# Mutating a minibinder against Lactobacillus ribose-5-phosphate isomerase

The starting design is a 90-residue minibinder modelled against ribose-5-phosphate isomerase from Lactobacillus. None of these binders has been made or assayed, so every structure and binding effect is a prediction.

Target sequence: MRKISAISELAFTKLKAHDQICLGGGSNVFDLAKKIKEENLPIKLYSPSELTRLNCAEIGLNVQSINEATHFDLAFDGADSVDENLNALKSNGGIHFFEKLAAERASEYILLVPGQKVTKELSPAVQLCIEVAADAAESVLTFCKEKDLQAQIRQGVAVASFARSPLGNYLIDINSKTWKNIDQLNQELLALNGVVSSSYFHNLVTSIITTNKQNKSIEIKKGE

Starting binder sequence: GEGVDIELSIDDDGNLNADVYSERMHPLTITVYNPDGDDTIVELARILLPDLGWFFPAITDEVIEEFLEILRENDDDLDVLQQPIIDKLN

A model of the two together, with the target as the first chain:
């Protein structure tokens, strides 16, 4: 039987009976789900991710849509990059619209991330992702071109088409050499007509659980 | 300096917490977990101090070893580290 990650073991210790818990995606979150199932903990589970709900159902865990609750005690998710102020990029999954709804409803929004993804500044190796109505995608591409940013509509995998979010929107991946000005860039992109959401999570993360160089799990929380 | 203040404590579960206040960033709490309850204060501090060093480069490997020696010389009394850490950061 495969051991779950030390990050997921620590996350499990934060759960209380009868909590409303939101589970995002990624291997650490799925390891947490397996631990919850094995321990038969009496908690209510929700997810912004259709894939997470399906995978959990396969292991016998009932996970509902976030539409079934207006509040979560804890929400757990992964991330692609986290900076020292706990702002994050969650770009690869393409569901950041739903993930932000989950974060906004959570008393604590906790990212489960390996130490390599925690850096002083957001990693320029990770793209900023914009969810946009297909008819408005050219507005985003034109905006990015005027700012000398590389941007492209995400292509589908295994399907010969552009990728579509669960809402049926396009995903535009934007690359930059630096994310120093991401706050202003994100605000301008979100102001374009037809843009639904972005993968930049600003002031939403309340803590992270990560591993340090000694392979020990630590938690870093935003203070008051 | 930056006007850094740090408070170290052991919580009821035996975890080591560092509450960090500075003008450079919003307040943070770093928690080193002791899930079996059997790690010593020196062992927990050996995990925490490099993590503080990630945020504050003045906490070098050499400084960390000095702090750990202070702990050992003072019967693992965590309170003895408060002022030395604050002095190093300011």
């Amino acid at each position: 039987m495969r051991k779950i990650s030390a990050i997921s073991e620590l996350a499990f210790t934060k759960l209380k009976a009868h909590d409303q818990i939101c589970l995002g995606g990624g291997s650490n979150v799925f390891d947490l789900a397996k631990k919850i199932k094995e321990e038969n903990l009496p908690i209510k589970l929700y997810s912004p991710s259709e894939l997470t709900r399906l995978n959990c159902a396969e292991i016998g865990l009932n996970v509902q849509s976030i539409n079934e609750a207006t509040h979560f005690d804890l929400a757990f998710d992964g991330a692609d990059s986290v900076d020292e102020n706990l702002n994050a990029l969650k770009s690869n999954g393409g569901i950041h619209f739903f993930e932000k709804l989950a974060a906004e409803r959570a008393s604590e929004y906790i990212l489960l991330v390996p130490g390599q993804k925690v850096t002083k500044e957001l990693s320029p190796a990770v793209q900023l992702c914009i969810e946009v109505a297909a008819d408005a995608a050219e507005s985003v591409l034109t905006f990015c071109k005027e700012k000398d940013l590389q941007a492209q509509i995400r292509q589908g995998v295994a399907v010969a088409s552009f990728a579509r979010s669960p809402l049926g929107n396009y995903l535009i991946d934007i690359n930059s050499k630096t994310w120093k000005n991401i706050d202003q860039l994100n605000q301008e992109l979100l102001a374009l007509n037809g843009v639904v959401s972005s993968s930049y999570f600003h002031n939403l993360v309340t803590s992270i659980i990560t591993t340090n160089k000694q392979n020990k799990s630590i938690e870093i929380k935003k203070g008051e | 300096g930056e006007g850094v203040d740090i408070e170290l404590s052991i919580d009821d579960d035996g975890n080591l917490n560092a509450d960090v206040y500075s003008e450079r960033m919003h307040p943070l709490t770093i928690t080193v977990y002791n899930p079996d309850g059997d790690d010593t204060i020196v062992e927990l501090a050996r995990i925490l101090l490099p993590d503080l060093g990630w945020f504050f480069p003045a906490i070098t490997d050499e400084v960390i070893e000095e702090f750990l020696e202070i702990l050992r010389e003072n019967d693992d009394d965590l309170d003895v580290l408060q002022q030395p850490i604050i002095d190093k950061l300011n």

The binder's third strand lies alongside a strand near the target's C-terminus, with Pro27, Thr29 and Thr31 forming backbone hydrogen bonds to target Gly223, Lys221 and Glu219. In the flanking loops, Arg24 makes a salt bridge with target Glu84, and Tyr33 rests against target Leu10 and Glu219.

The binder's first helix covers the neighbouring surface. Ile47 meets target Lys216, Asp51 meets target Asn212 and Ile218, Trp54 reaches the target loop around Val118, and Phe55 sits against target Ile220. Each mutant is built on the current lead, the best design so far, and compared with it. Residues belong to the binder unless marked as the target's.

## 1. p.Pro50Glu

The p.Pro50Glu variant is predicted to bind the target far better than the starting design. Pro50, in the first helix, only grazes target Gln214, and the glutamate only grazes target Asn212. Elsewhere, Arg24, Met25 and Ile30 gain contact with target Lys120, Glu84 and Ile220, respectively, while Asp51 lets go of target Asn212 and Trp54 leaves target Glu84.

The glutamate's own contact seems too slight to explain the gain. Proline lacks a backbone amide hydrogen and tends to distort helices, so its removal may let the binder sit better. This mutant becomes the current lead.

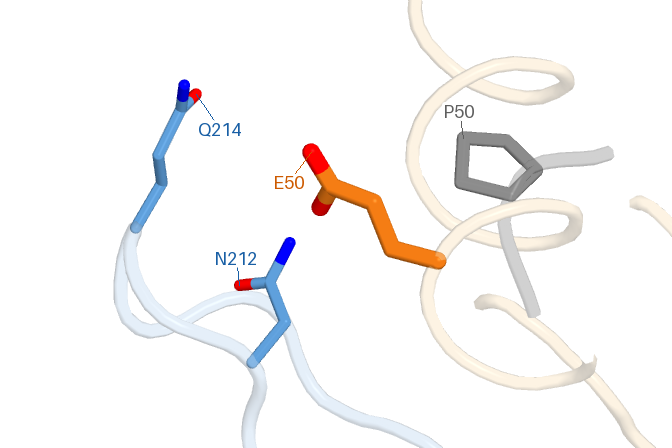
The p.Pro50Glu site, with the old side chain in gray, the new one in orange, and target Asn212 and Gln214 in blue. In every panel, a dashed line is a polar contact in that particular model; the text goes by what most predictions agree on, which may be fewer bonds.

## 2. p.Ile47Ala

The p.Ile47Ala variant is expected to leave this binder better able to bind the target. Ile47 presses against target Asn212, Lys216 and Ile218 from the first helix, whereas alanine just brushes the first two. Val32 now reaches target Ile218. The branched side chain may have crowded this spot, and alanine also suits a helix better. The mutation joins p.Pro50Glu in the current lead.

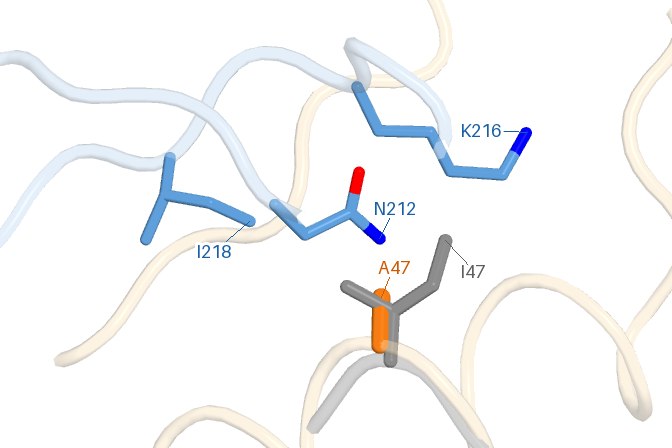
The p.Ile47Ala site with target Asn212, Lys216 and Ile218.

## 3. p.Thr31Tyr

Weaker binding to the target is computed for p.Thr31Tyr. This strand position keeps its backbone hydrogen bond to target Glu219, and the tyrosine adds packing against that residue. Val32 shifts from target Ile218 to target Lys216, and Tyr33 loses a hydrogen bond to target Lys14, although Asp39 and Ala47 gain some packing. The large ring plausibly disturbs its strand neighbours more than it helps. The current lead keeps Thr31.

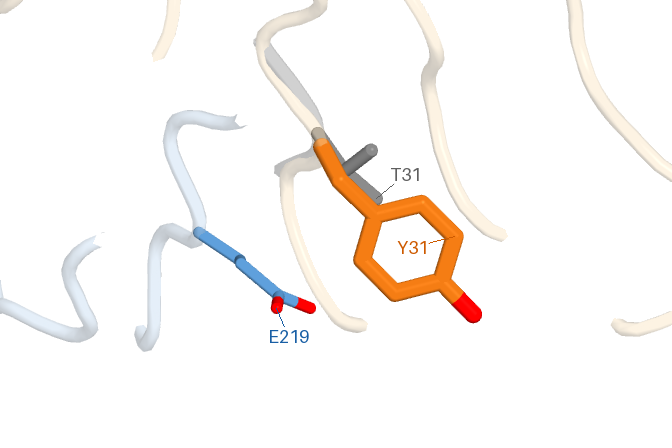
The p.Thr31Tyr site beside target Glu219.

## 4. p.Glu43Leu

The p.Glu43Leu variant is predicted to bind the target about as well as the current lead. Glu43, in the first helix, scarcely reaches target Lys216, while leucine lies against target Gln214 and Lys216. Ala47 and Glu50 also gain contacts, but Val32 loses target Ile218 and Trp54 loses target Ile220. The gains and losses may cancel, and the mutation is not kept.

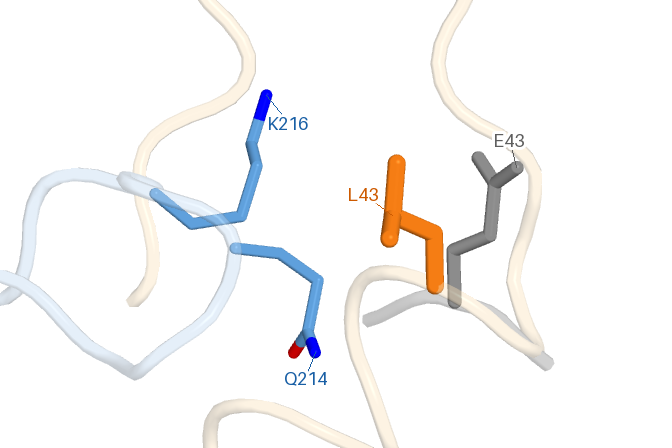
The p.Glu43Leu site with target Gln214 and Lys216.

## 5. p.Trp54Arg

The p.Trp54Arg variant is expected to leave the binder just as able to bind the target. From the first helix, tryptophan contacts target Gly115, Val118, Thr210 and Ile220. Arginine retains the first two, keeps the backbone hydrogen bond to target Lys120, and adds hydrogen bonds to the backbone of target Gly115 and Thr211. Asp61 also gains a salt bridge with target Lys213. Polar contacts appear to make up for the lost ring packing. Trp54 stays.

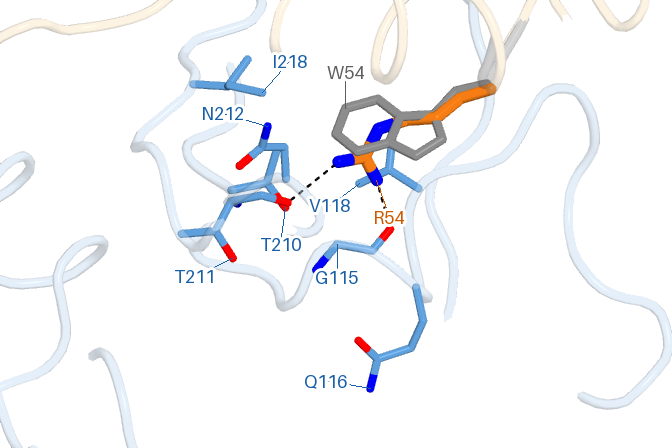
The p.Trp54Arg site among target residues including Gly115, Val118, Thr210 and Thr211.

## 6. p.Asp39Ala

Far weaker binding to the target is computed for p.Asp39Ala. Asp39 sits in a loop and forms a salt bridge with target Lys216, which alanine cannot do. The mutant cannot be placed reliably on the target, so its contacts are unknown. Losing a polar partner for the lysine is one possible cause, and a change in the loop's shape is another. The current lead keeps Asp39.

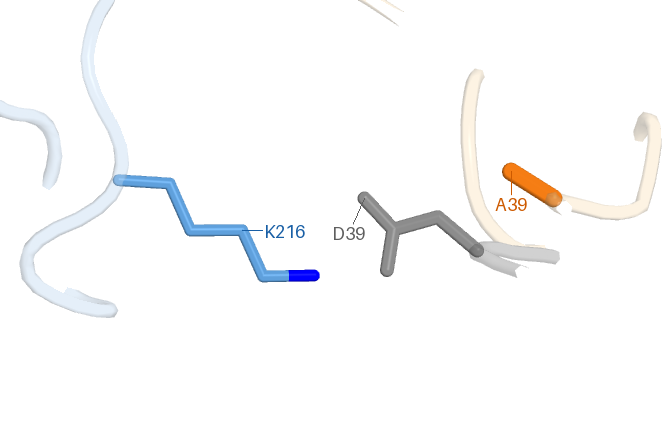
The p.Asp39Ala site with target Lys216.

## 7. p.Met25Arg

The p.Met25Arg variant is predicted to bind the target worse. Met25, in the loop before the third strand, rests against target Glu84. Arginine forms a salt bridge with that glutamate but comes close to the positive charge of target Lys120. Meanwhile, Arg24 loses its own bridge to target Glu84, along with both its packing and its charge repulsion at target Lys120. The salt bridge thus only changes hands, and lost packing here may outweigh the contacts gained by His26, Asp39 and Ala47. Met25 stays.

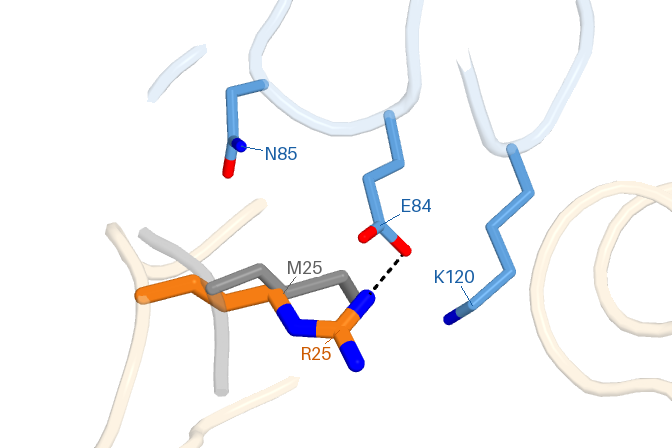
The p.Met25Arg site with target Glu84, Asn85 and Lys120.

## 8. p.Glu43Asp

The p.Glu43Asp variant is expected to leave the binder equally able to bind the target. The shorter acid gives up a marginal contact with target Lys216 and finds no lasting partner. Asp39 and Ala47 settle against that lysine and Glu50 hydrogen-bonds to target Asn212, while Val32 and Trp54 lose target Ile218 and Ile220. Together with the leucine result, this suggests that position 43 contributes little. The mutation is not kept.

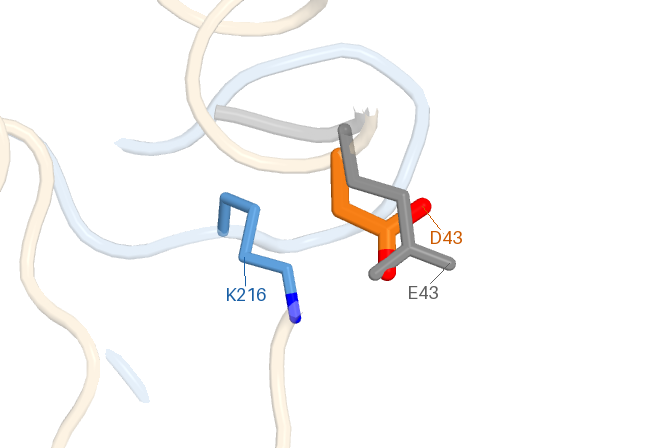
The p.Glu43Asp site with target Lys216.

## 9. p.Asp51Val

Tighter binding to the target is computed for p.Asp51Val. Both side chains lie against target Ile218 from the first helix. Valine offers that hydrocarbon surface a nonpolar partner and probably avoids the cost of partly shielding a carboxylate from water.

Asp39 and Ala47 also close in on target Lys216, Glu50 hydrogen-bonds to target Asn212, and Val32 leaves target Ile218. The same shifts accompany the neutral p.Glu43Asp, which points to the valine itself as the likelier cause. The current lead now carries p.Ile47Ala, p.Pro50Glu and p.Asp51Val.

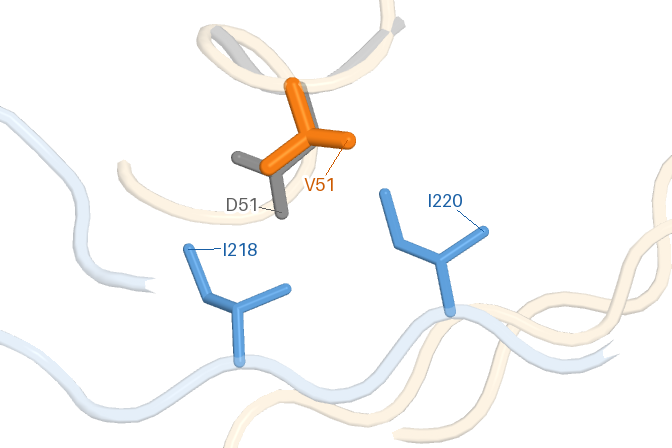
The p.Asp51Val site with target Ile218 and Ile220.

## 10. p.Phe55Leu

The p.Phe55Leu variant is predicted to bind about as well as the current lead. Phe55, in the first helix, spans target Glu84, Val118, Thr119 and Ile220, and leucine keeps only the first of these. Ala47 gains contact with target Asn212 and Glu50 with target Lys213. These may compensate, or the ring may matter less than its reach suggests. Phe55 stays.

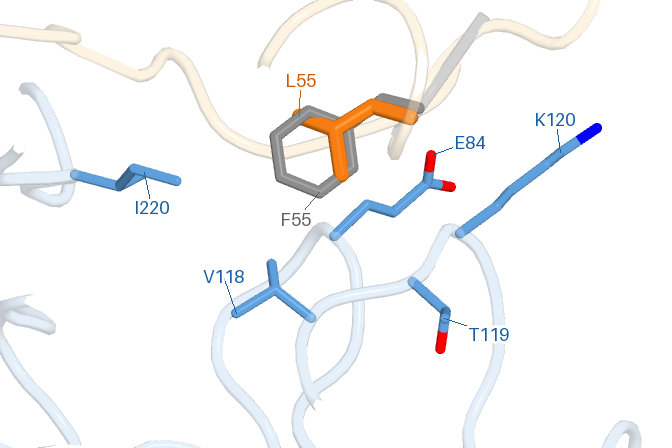
The p.Phe55Leu site with target Glu84, Val118, Thr119, Lys120 and Ile220.

## 11. p.Phe55Ile

The p.Phe55Ile variant is expected to leave the binder just as able to bind. Like leucine, isoleucine retains only target Glu84, with the same gains at Ala47 and Glu50. The position appears to accept a smaller hydrophobic side chain wherever it branches. The current lead is unchanged.

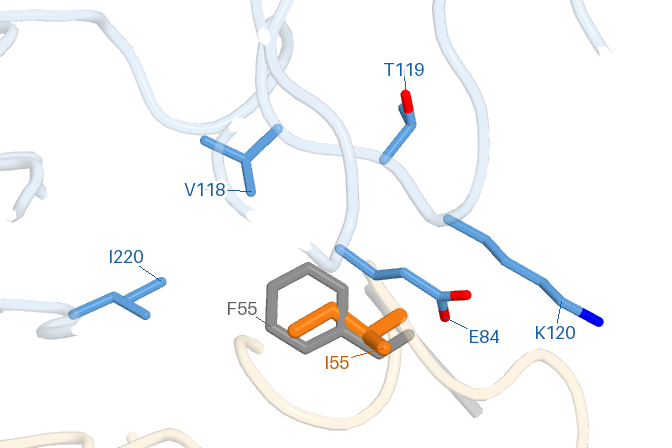
The p.Phe55Ile site with target Glu84, Val118, Thr119, Lys120 and Ile220.

## 12. p.Lys88Phe

Essentially unaltered binding is computed for p.Lys88Phe. The position lies in the third helix, and neither side chain makes a lasting contact with the target. The aromatic ring presumably has nothing on the target to rest against, and the mutation is not kept.

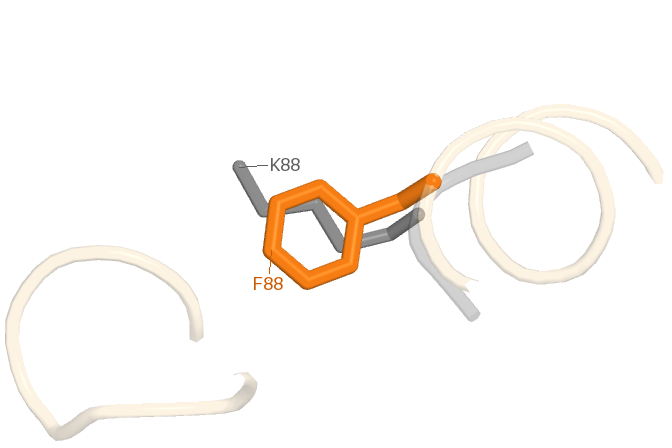
The p.Lys88Phe site, with no target residue near enough to be drawn.

## 13. p.Arg46Thr

The p.Arg46Thr variant is predicted to bind the target about equally well. Arg46, in the first helix, only skims target Gln214 in the current lead, and threonine has no persistent target partner. That fringe contact seems dispensable. Arg46 stays.

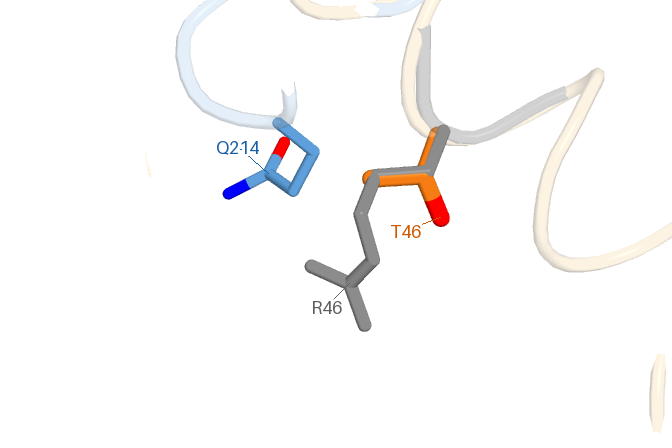
The p.Arg46Thr site with target Gln214.

## 14. p.Asp39Thr

The p.Asp39Thr variant is expected to leave the binder's ability to bind about the same. Threonine stays against target Lys216 and replaces the salt bridge with a hydrogen bond, while Ala47 moves from that lysine to target Asn212. Set beside the large predicted loss with alanine on an earlier lead, this suggests that the loop needs a polar partner for the lysine but not necessarily a charged one. Asp39 stays.

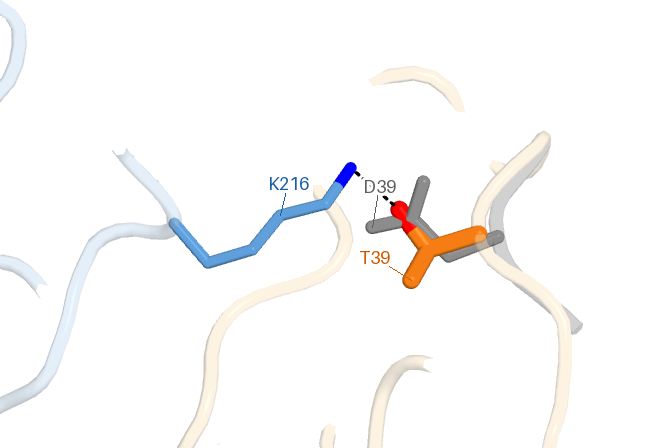
The p.Asp39Thr site with target Lys216.

## 15. p.His26Asn

Computed binding is essentially unchanged for p.His26Asn. Both residues make a backbone-mediated hydrogen bond to target Asn85 from the loop before the third strand, but only histidine leans on target Lys222. The ring's contact appears to add little. The mutation is not kept.

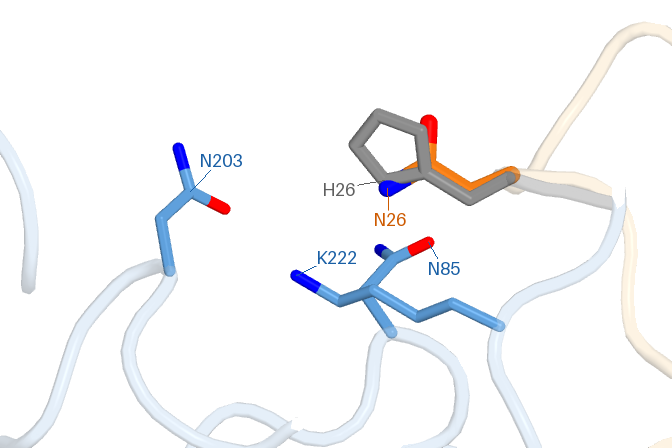
The p.His26Asn site with target Asn85, Asn203 and Lys222.

## 16. p.Asn74Thr

The p.Asn74Thr variant is predicted to bind about as well as the current lead. One small polar residue replaces another in a loop away from the interface, and neither engages the target. Asn74 stays.

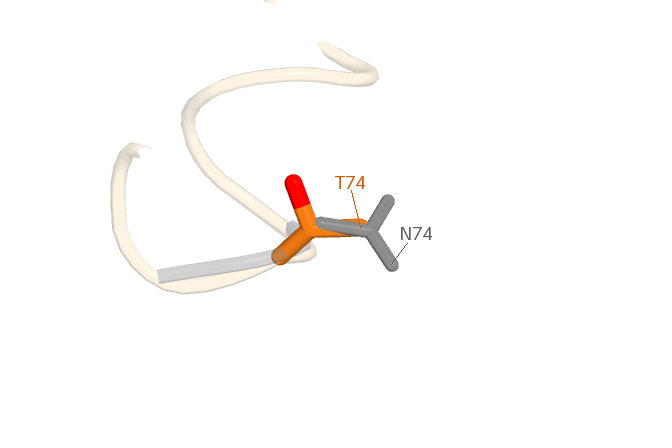
The p.Asn74Thr site, with no target residue close enough to appear.

## The resulting design

The best design overall is mutant 9, which carries p.Ile47Ala, p.Pro50Glu and p.Asp51Val. It is predicted to bind far better than the starting design, and its interface is modelled with confidence.

Final binder sequence: GEGVDIELSIDDDGNLNADVYSERMHPLTITVYNPDGDDTIVELARALLEVLGWFFPAITDEVIEEFLEILRENDDDLDVLQQPIIDKLN

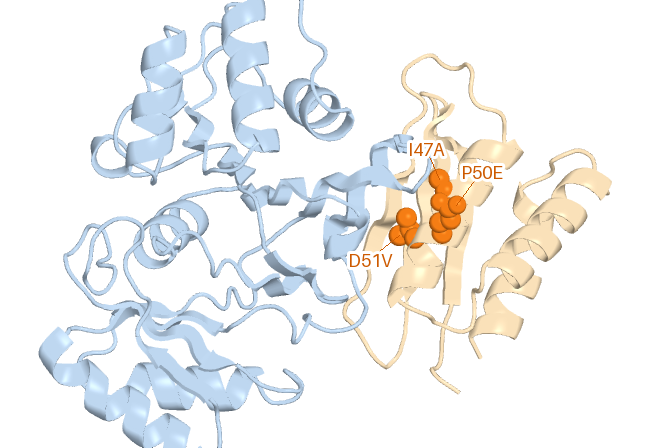
The whole final complex, with the target in pale blue, the binder in pale orange, and the side chains that differ from the start as orange spheres.

## What this target wants from a binder

The predictions favor a binder that pairs a strand with the target's backbone between Ser217 and Gly223 and lays a helix beside it. Leu28 and Ile30 cover target Ile220, and Tyr33 hydrogen-bonds to target Lys14 and Glu219. Along the helix, the favored choices are a small residue at 47, a helix-compatible one such as glutamate at 50, and a nonpolar one at 51 against target Ile218. Position 54 accepts tryptophan or arginine, and 55 accepts phenylalanine, leucine or isoleucine.

In the loops, the predictions favor aspartate or threonine at 39 as a polar partner for target Lys216, and Arg24 with Met25 at target Glu84. The substitutions tried at 26, 43, 46, 74 and 88 make little difference. For predicted binding, the things to avoid are proline at 50, a bulky isoleucine at 47, aspartate at 51, tyrosine at 31, a second arginine at 25, and the loss of the polar side chain at 39.